# Substitutions in a nanobody directed at an integrase domain protein

The target was a bacterial integrase SAM-like N-terminal domain-containing protein.

Target sequence: MNEQKQLSEVIDLWKIDKKQYVKKSSFSAYTLLIENHLLPNFGNKIAIEEADVQNFVFQKLETGLSHKTIKDILIVLKMILKFGAKNKWLQYTPFDIQFPTEREKHTIEVLTKSDQKK

Starting nanobody, numbered sequentially along the chain: QVQLQESGGGLVQAGGSLRLSCAASGRTVSDLTNGWFRQAPGTEREFVAAIGLIDGDPYYADSVKGRFTISIDKAKNTVYLQMNSLKPEDTAVYYCAASDDELIFGDWDYWGQGTQVTVSS

Predicted complex (target, then binder):
Amino acid sequence: MNEQKQLSEVIDLWKIDKKQYVKKSSFSAYTLLIENHLLPNFGNKIAIEEADVQNFVFQKLETGLSHKTIKDILIVLKMILKFGAKNKWLQYTPFDIQFPTEREKHTIEVLTKSDQKK
Amino acid sequence: QVQLQESGGGLVQAGGSLRLSCAASGRTVSDLTNGWFRQAPGTEREFVAAIGLIDGDPYYADSVKGRFTISIDKAKNTVYLQMNSLKPEDTAVYYCAASDDELIFGDWDYWGQGTQVTVSS
């Protein structure tokens, strides 16, 4: 690890890089998930541990966020962490995140694009 | 441009198995998010399964979890959906899809024409 950065700093650099290669709508979706979920919870962290991500998932489920939305948030987080690790700004170890069983989902919400709020 | 061609659909008895194939051309499947959707008559198209581009992690709809398996054969540039323990409720037209986007539950860019799966009771 040559030069550590907070996740917020890695996000800024990631955005500059990613913006050049994706559709506007995709980038807007990534930005929404980052601003509403990743920055508030992880922005000032230099290390993101599996336990922290697992707690984040449980907290977001408590707020009523769908499994599908949370999984997309984790995908964006992984993109940023892999980018940061490739550049030696932070460490990344793949997560094994558990989602609750179907009992809590007897009235399963059909995933829609509105869950991501654009 | 990406072209997707499904095969392997058909009629099968409940409890049986089928494997769907999605042959891709124009792009390497390893560079795309790949997935399967289905649509039964009178319903909206629903997500079935996907392989995420970032870690290769599979994602499944709750209704198929434990019964269906998505996989990729890189050498054949082909995505598979292994469907076991089939139920009449699985009857639908199955579409393979691909996306340049790494999100699983966003918009999908490329679609096949569909293959019919019919599960008899």

All structures and binding effects described here were computed rather than measured.

## 1. Variant p.Ile104Lys

Predicted binding deteriorated sharply after p.Ile104Lys. In the starting design, the initial baseline, Ile104 of the binder's CDR3 rested against target Ile75 and hydrogen-bonded through its backbone to target Asp72. The variant could not be placed reliably, perhaps because a positive charge suited neither that hydrophobic contact nor the lysine-rich helix around it.

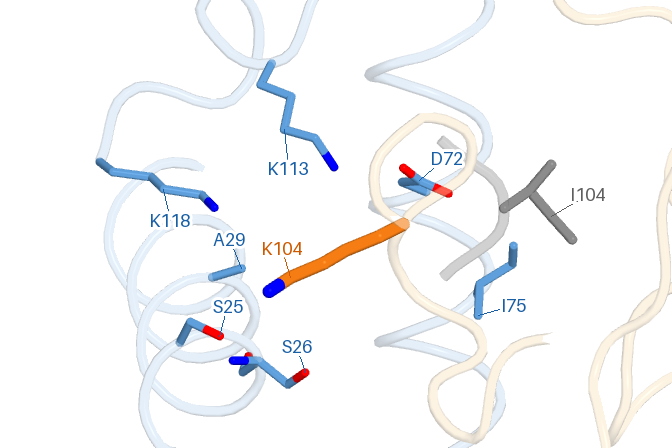
p.Ile104Lys overlaid on the baseline pose near target Asp72 and Ile75, with the old side chain gray, the new one orange and target residues blue. In every panel, a dashed line is a polar contact in that particular model; the description keeps to bonds found in a majority of the models.

## 2. Variant p.Asp101Arg, p.Ile104Val

Modelled affinity for p.Asp101Arg with p.Ile104Val was severely compromised. In CDR3, Asp101 had hydrogen-bonded to target Ser26 and Tyr30, while Ile104 had touched target Ile75. No dependable complex emerged, and the loss could not be assigned to either substitution alone.

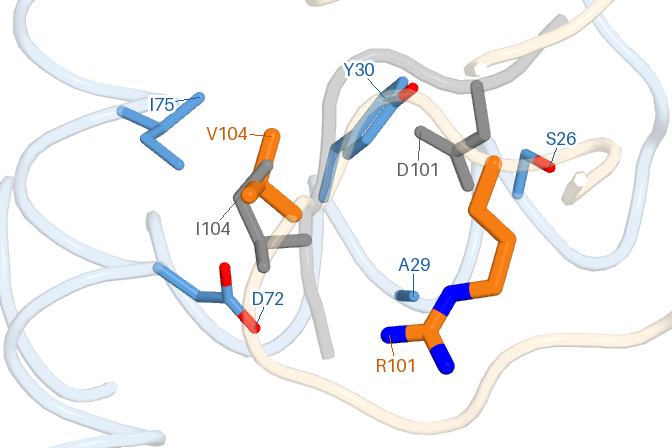
p.Asp101Arg and p.Ile104Val with target Ser26, Tyr30, Asp72 and Ile75.

## 3. Variant p.Gly106Pro

The computed binding outlook for p.Gly106Pro was strongly negative. Gly106 of CDR3 had only grazed target Asp72, and the variant's placement was uncertain. Proline restricts the backbone far more than glycine and may have prevented the loop from adopting its binding shape.

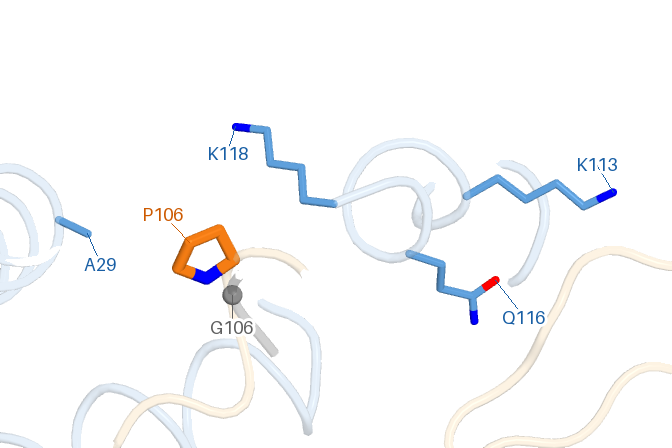
p.Gly106Pro with target Ala29, Lys113, Gln116 and Lys118.

## 4. Variant p.Ile54Thr, p.Asp101Asn, p.Glu102Gln, p.Leu103Ile

Predicted binding fell steeply after p.Ile54Thr, p.Asp101Asn, p.Glu102Gln and p.Leu103Ile. Ile54 of CDR2 had lain against target Met79 and Lys82. In CDR3, Asp101 and Leu103 had contacted target Tyr30, and Glu102 had formed a salt bridge with target Lys18, which neutral glutamine cannot reproduce. The variant gave no reliable pose, and the individual effects were inseparable.

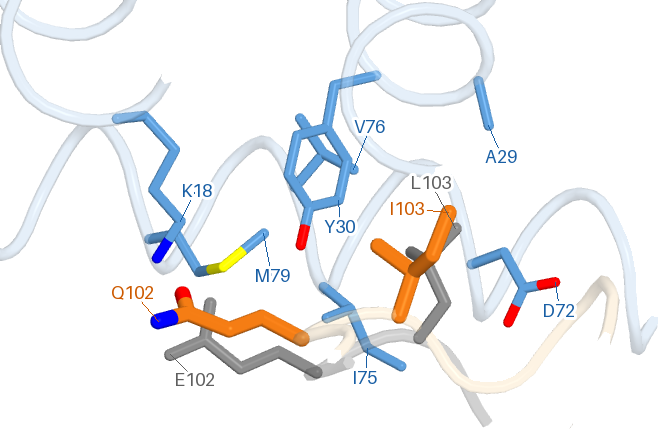
p.Leu103Ile and p.Glu102Gln with target Lys18, Tyr30, Ile75 and Met79.

## 5. Variant p.Phe105His

Affinity was predicted to be compromised by p.Phe105His. Phe105 of CDR3 had lain along target Lys68, Lys71 and Asp72. Histidine's more polar ring may have fitted poorly there, but no trustworthy structure was available to support this. The starting design remained the baseline.

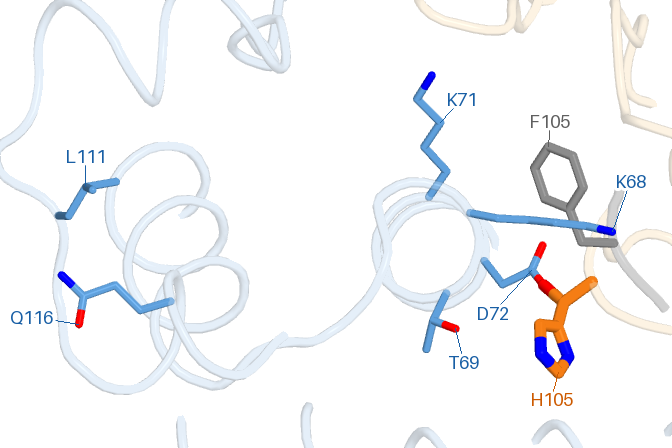
p.Phe105His with target Lys68, Lys71 and Asp72.

## 6. Variant p.Leu32Phe, p.Asp101Arg, p.Phe105Ser, p.Asp107Pro

The predicted outlook for p.Leu32Phe, p.Asp101Arg, p.Phe105Ser and p.Asp107Pro together was positive, and this variant became the baseline. Binder Arg101 hydrogen-bonded to target Ser26 and the Ser25 backbone, and rested against target Tyr30. Binder Ser105 gave up contact with target Lys71 but kept the backbone bond to target Asp72 and added a side-chain bond, as suits a hydroxyl facing a carboxylate.

Positions 32 (CDR1) and 107 (CDR3) made no persistent contact before or after. The salt bridge to target Lys23 passed from binder Asp109 to Asp100, binder Glu102 gained a backbone bond to target Tyr30, and binder Ile104 reached target Lys68. This comparison could credit no single substitution.

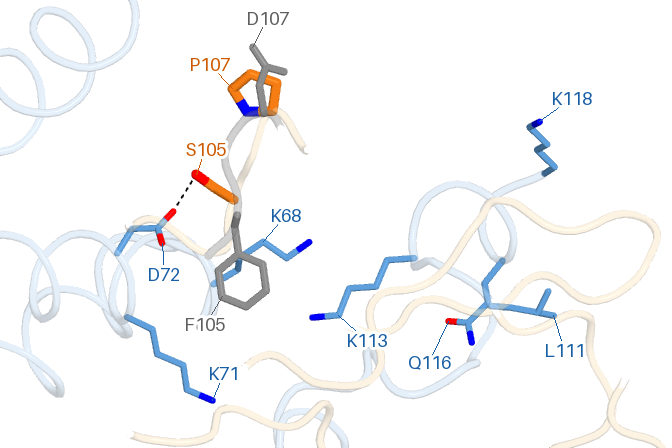
p.Phe105Ser and p.Asp107Pro with target Lys68, Lys71 and Asp72.

## 7. Variant p.Ile104Val

Computed binding deteriorated after p.Ile104Val, which was not retained. Valine preserved the backbone bond to target Asp72 but lost isoleucine's contacts with target Lys68, Lys71 and Ile75. One carbon shorter, it probably covered this surface less well.

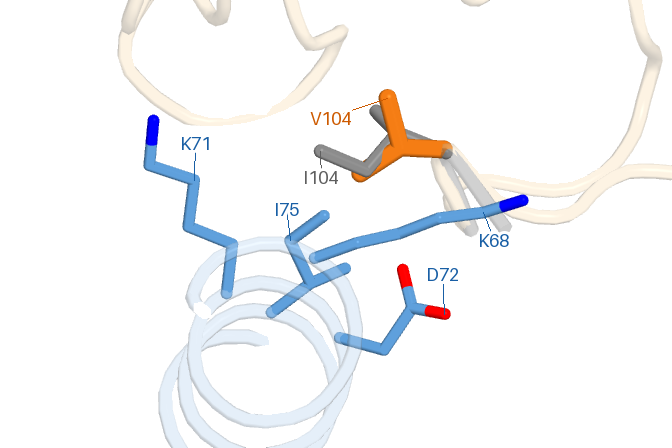
p.Ile104Val with target Lys68, Lys71, Asp72 and Ile75.

## 8. Variant p.Gly52Ile

Modelled affinity for p.Gly52Ile was improved, and the substitution joined the baseline. Gly52 of CDR2 had made no lasting contact, whereas isoleucine lightly brushed target Ile75, possibly extending the hydrophobic cover there. Indirect effects may also have mattered: binder Tyr59 exchanged contact with target Lys71 for a hydrogen bond to target Lys78, and binder Asp100 settled against target Lys23. Binder Ile54 lost its backbone bond to target Lys82.

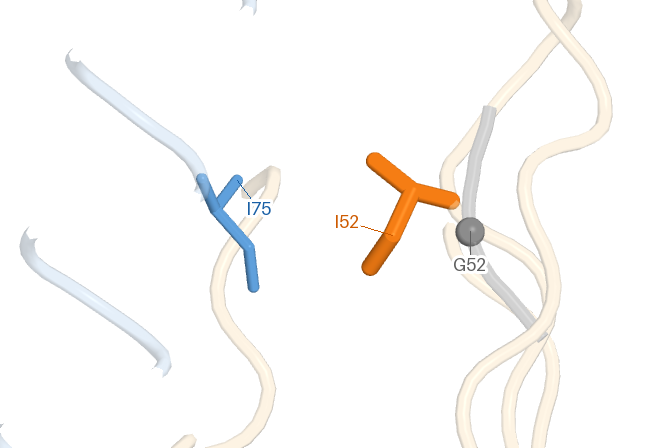
p.Gly52Ile with target Ile75.

## 9. Variant p.Ile54Phe, p.Asp55Glu

The computed outlook for p.Ile54Phe with p.Asp55Glu was positive, and both were carried forward. Neither new CDR2 residue engaged the target steadily, and the preceding pair had offered only a glancing contact from Asp55 to target Lys82. Binder Tyr59 returned to target Lys71 and released target Lys78. The contacts did not explain the gain.

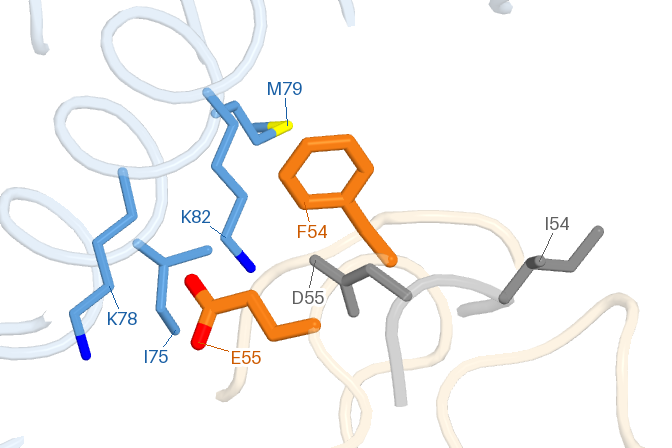
p.Ile54Phe and p.Asp55Glu with target Ile75, Lys78, Met79 and Lys82.

## 10. Variant p.Phe54Trp, p.Tyr59Val, p.Asp100Asn, p.Ser105Asp

Predicted binding deteriorated greatly after p.Phe54Trp, p.Tyr59Val, p.Asp100Asn and p.Ser105Asp. Binder Phe54 had lacked stable contacts, but the other substitutions removed a ring lying on target Lys71 and Ile75, neutralized the partner of target Lys23, and introduced a negative charge beside target Asp72. Any could have contributed, and no credible pose was obtained.

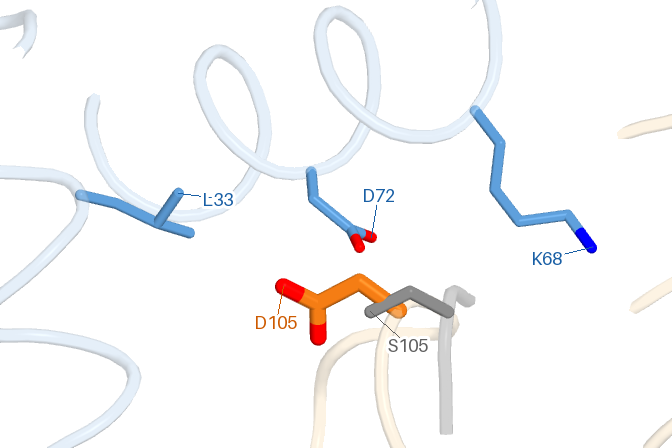
p.Ser105Asp overlaid on the baseline pose with target Leu33, Lys68 and Asp72.

## 11. Variant p.Pro58Thr

Expected affinity for p.Pro58Thr was compromised, and the baseline stood. Neither residue at this CDR2 position held a target contact. Binder Glu55 gained a salt bridge to target Lys82, while binder Arg101 lost its bond to target Ser26 and its contact with target Tyr30. Proline's rigidity may therefore have helped indirectly.

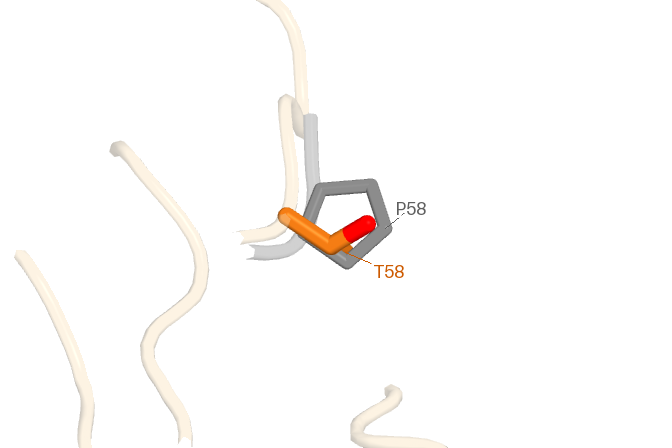
p.Pro58Thr, with no target residue close enough to be drawn.

## 12. Variant p.Pro58Thr, p.Ile104Val

The modelled outlook for p.Pro58Thr with p.Ile104Val was strongly negative. Binder Thr58 again made no steady contact, and Val104 kept target Asp72 and Ile75 but lost target Lys68 and Lys71. Binder Arg101 slipped off target Tyr30, and a new backbone bond from binder Tyr60 to target Lys71 apparently did not compensate. The loss exceeded that of p.Pro58Thr alone, suggesting cumulative costs.

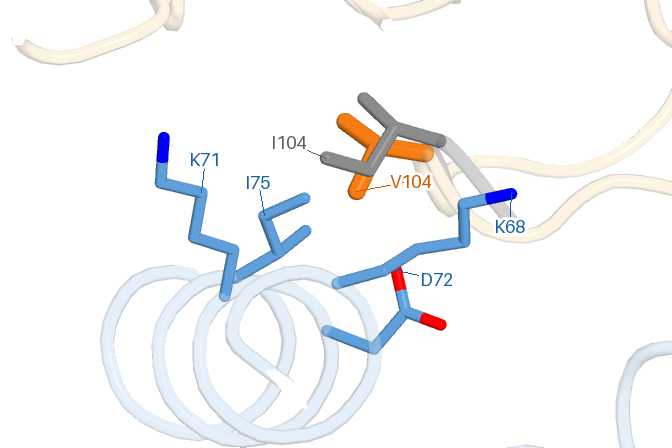
p.Ile104Val beside target Lys68, Lys71, Asp72 and Ile75.

## 13. Variant p.Ile104Val

Binding was predicted to deteriorate when p.Ile104Val alone was applied to the current baseline. The pose shifted, and valine retained target Asp72 and Ile75 without reaching target Lys68 or Lys71. As in variant 7, isoleucine's extra reach seemed valuable, plausibly because lysine's hydrocarbon stem offers a nonpolar surface.

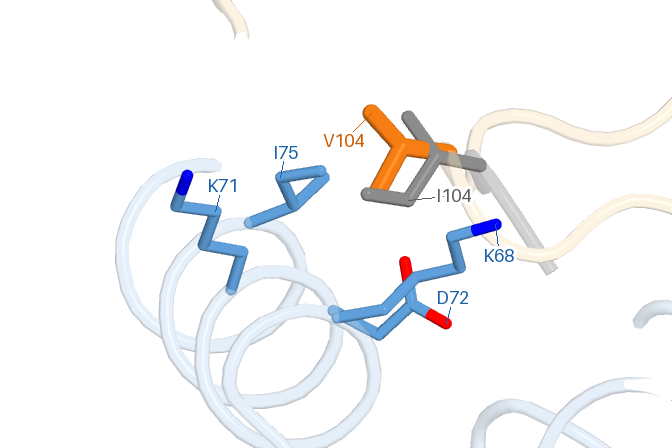
p.Ile104Val shown with target Lys68, Lys71, Asp72 and Ile75.

## 14. Variant p.Pro58Thr, p.Glu102Leu

Computed affinity for p.Pro58Thr with p.Glu102Leu was heavily compromised. Binder Leu102 still touched target Met79 but lost the salt bridge to target Lys18 and the backbone bond to target Tyr30. Binder Thr58 remained unengaged and Leu103 left target Leu33, although binder Phe54 and Arg101 gained backbone bonds to target Lys82 and Tyr30, respectively. Since p.Pro58Thr alone cost less, the glutamate probably mattered.

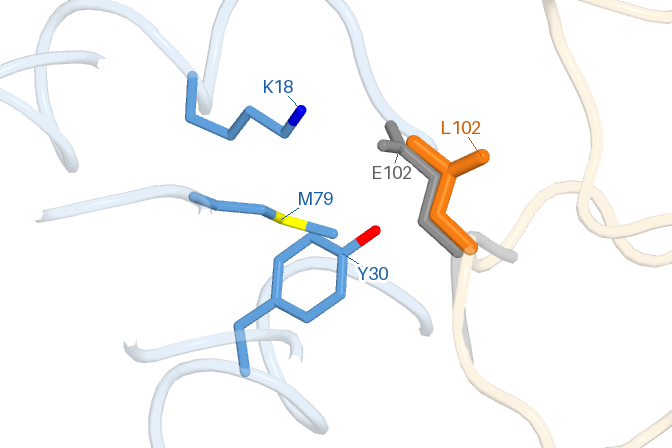
p.Glu102Leu with target Lys18, Tyr30 and Met79.

## 15. Variant p.Tyr59Leu, p.Glu102Ile

The predicted outlook for p.Tyr59Leu with p.Glu102Ile was very poor. Aliphatic side chains replaced both the ring against target Lys71 and Ile75 and the carboxylate paired with target Lys18. The complex could not be modelled with confidence, a result consistent with a need for that charge but not isolating it.

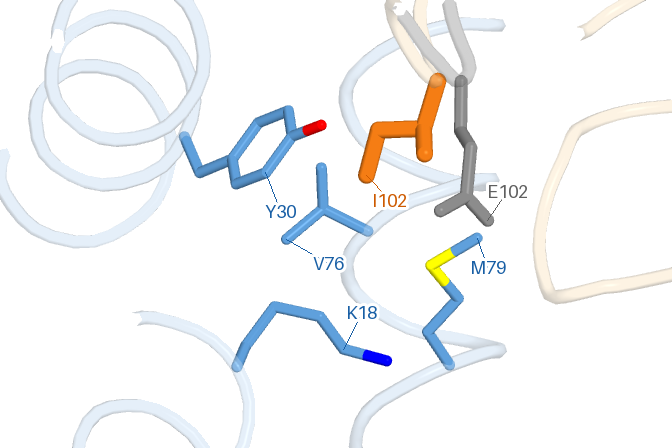
p.Glu102Ile with target Lys18, Tyr30, Val76 and Met79.

## 16. Variant p.Ile104Val, p.Trp108Tyr

Modelled binding dropped sharply after p.Ile104Val and p.Trp108Tyr. Valine kept target Lys68, Asp72 and Ile75 but lost target Lys71. Neither aromatic residue at CDR3 position 108 contacted the target persistently, so the contacts left the size of the loss unexplained.

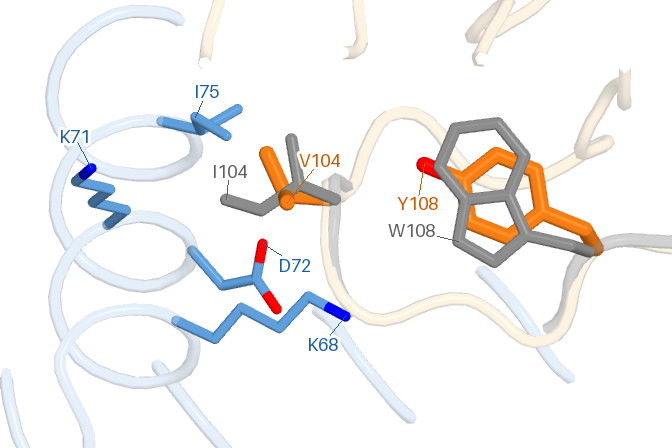
p.Ile104Val and p.Trp108Tyr with target Lys68, Lys71, Asp72 and Ile75.

## 17. Variant p.Arg101Asp

Predicted affinity for the reversion p.Arg101Asp was severely compromised. Aspartate hydrogen-bonded to target Ser26 and Tyr30, but neither reached the target's Ser25 backbone nor lay against its Ala29 and Tyr30. Binder Tyr59 left target Lys71, and new hydrogen bonds from binder Tyr59, Tyr60 and Asp62 did not rescue the variant. This isolated the value of Arg101 in this baseline, probably owed to its length and broader packing.

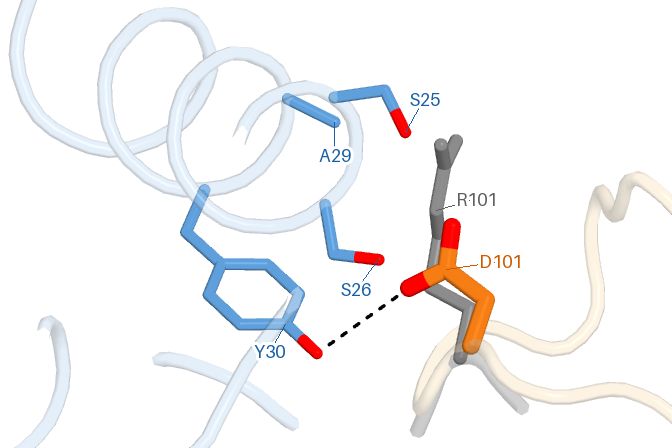
p.Arg101Asp with target Ser25, Ser26, Ala29 and Tyr30.

## 18. Variant p.Thr28Ser, p.Ile52Val, p.Glu55Asp, p.Arg101Asp

The computed outlook for p.Thr28Ser, p.Ile52Val, p.Glu55Asp and p.Arg101Asp was strongly negative. CDR1 position 28 stayed unengaged, binder Val52 still touched target Ile75, and binder Asp55 gained a salt bridge to target Lys78. However, binder Asp101 missed target Ser25 and Ala29, and binder Asp100 lost its bridge to target Lys23. Given variant 17, the reversion at 101 could have sufficed to cause the loss.

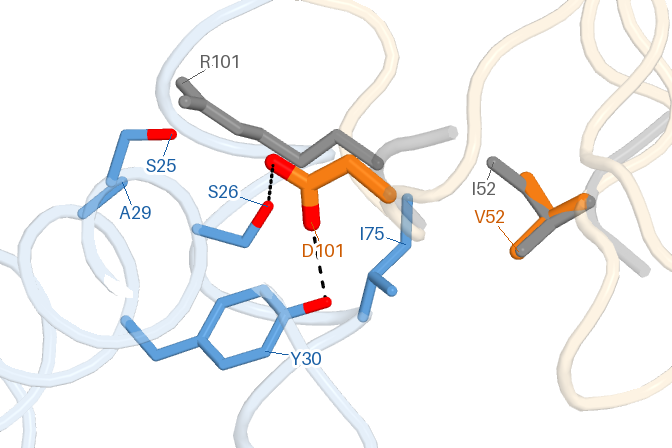
p.Arg101Asp and p.Ile52Val with target Ser25, Ser26, Ala29, Tyr30 and Ile75.

## 19. Variant p.Arg101Leu, p.Leu103Phe

Predicted binding deteriorated greatly after p.Arg101Leu and p.Leu103Phe, leaving the baseline unchanged. Leucine's side chain could not supply arginine's hydrogen bonds, and phenylalanine may have crowded the space binder Leu103 had occupied among target Tyr30, Leu33 and Asp72. Without a reliable pose, both explanations remained tentative.

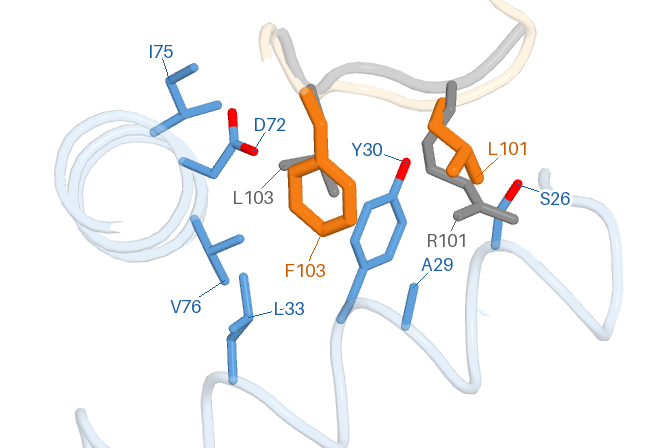
p.Arg101Leu and p.Leu103Phe with target Ser26, Tyr30, Leu33 and Asp72.

## The final design and the target's preferences

The best design was variant 9, predicted to bind far better than the start and with a confidently modelled interface. It carried p.Leu32Phe, p.Gly52Ile, p.Ile54Phe, p.Asp55Glu, p.Asp101Arg, p.Phe105Ser and p.Asp107Pro.

Final sequence: QVQLQESGGGLVQAGGSLRLSCAASGRTVSDFTNGWFRQAPGTEREFVAAIILFEGDPYYADSVKGRFTISIDKAKNTVYLQMNSLKPEDTAVYYCAASDRELISGPWDYWGQGTQVTVSS

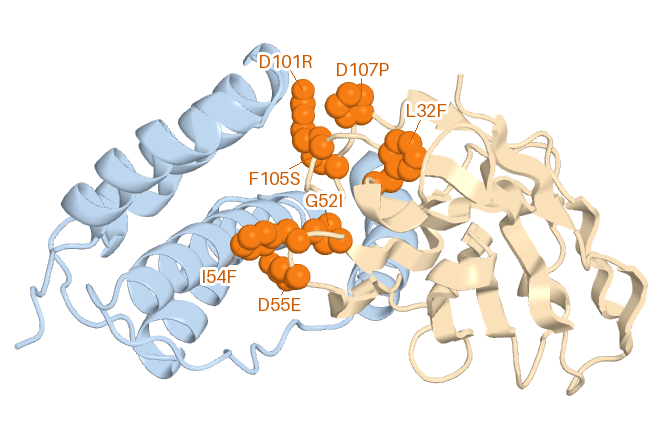
The final complex, with the target pale blue, the binder pale orange and side chains differing from the start as orange spheres.

The predictions favored an interface carried by CDR3 positions 100 to 105. Single substitutions gave the firmest support to a long, hydrogen-bonding arginine at 101, facing target Ser25, Ser26, Ala29 and Tyr30, and to isoleucine at 104, spanning target Lys68, Lys71 and Ile75. Combined variants suggested acidic residues at 100 and 102 for target Lys23 and Lys18, leucine at 103, and a small hydroxyl side chain at 105 for target Asp72. In CDR2, the favored design placed hydrophobic Ile52 and aromatic Tyr59 against target Ile75 and retained Pro58.

The predictions disfavored valine or lysine at binder position 104, aspartate at 101, histidine at 105, proline at 106 and threonine at 58. Every variant lacking the binder's charge at 102 was also predicted to bind much worse, although each carried other substitutions. New polar contacts outside CDR3 did not make up for a weakened grip within it.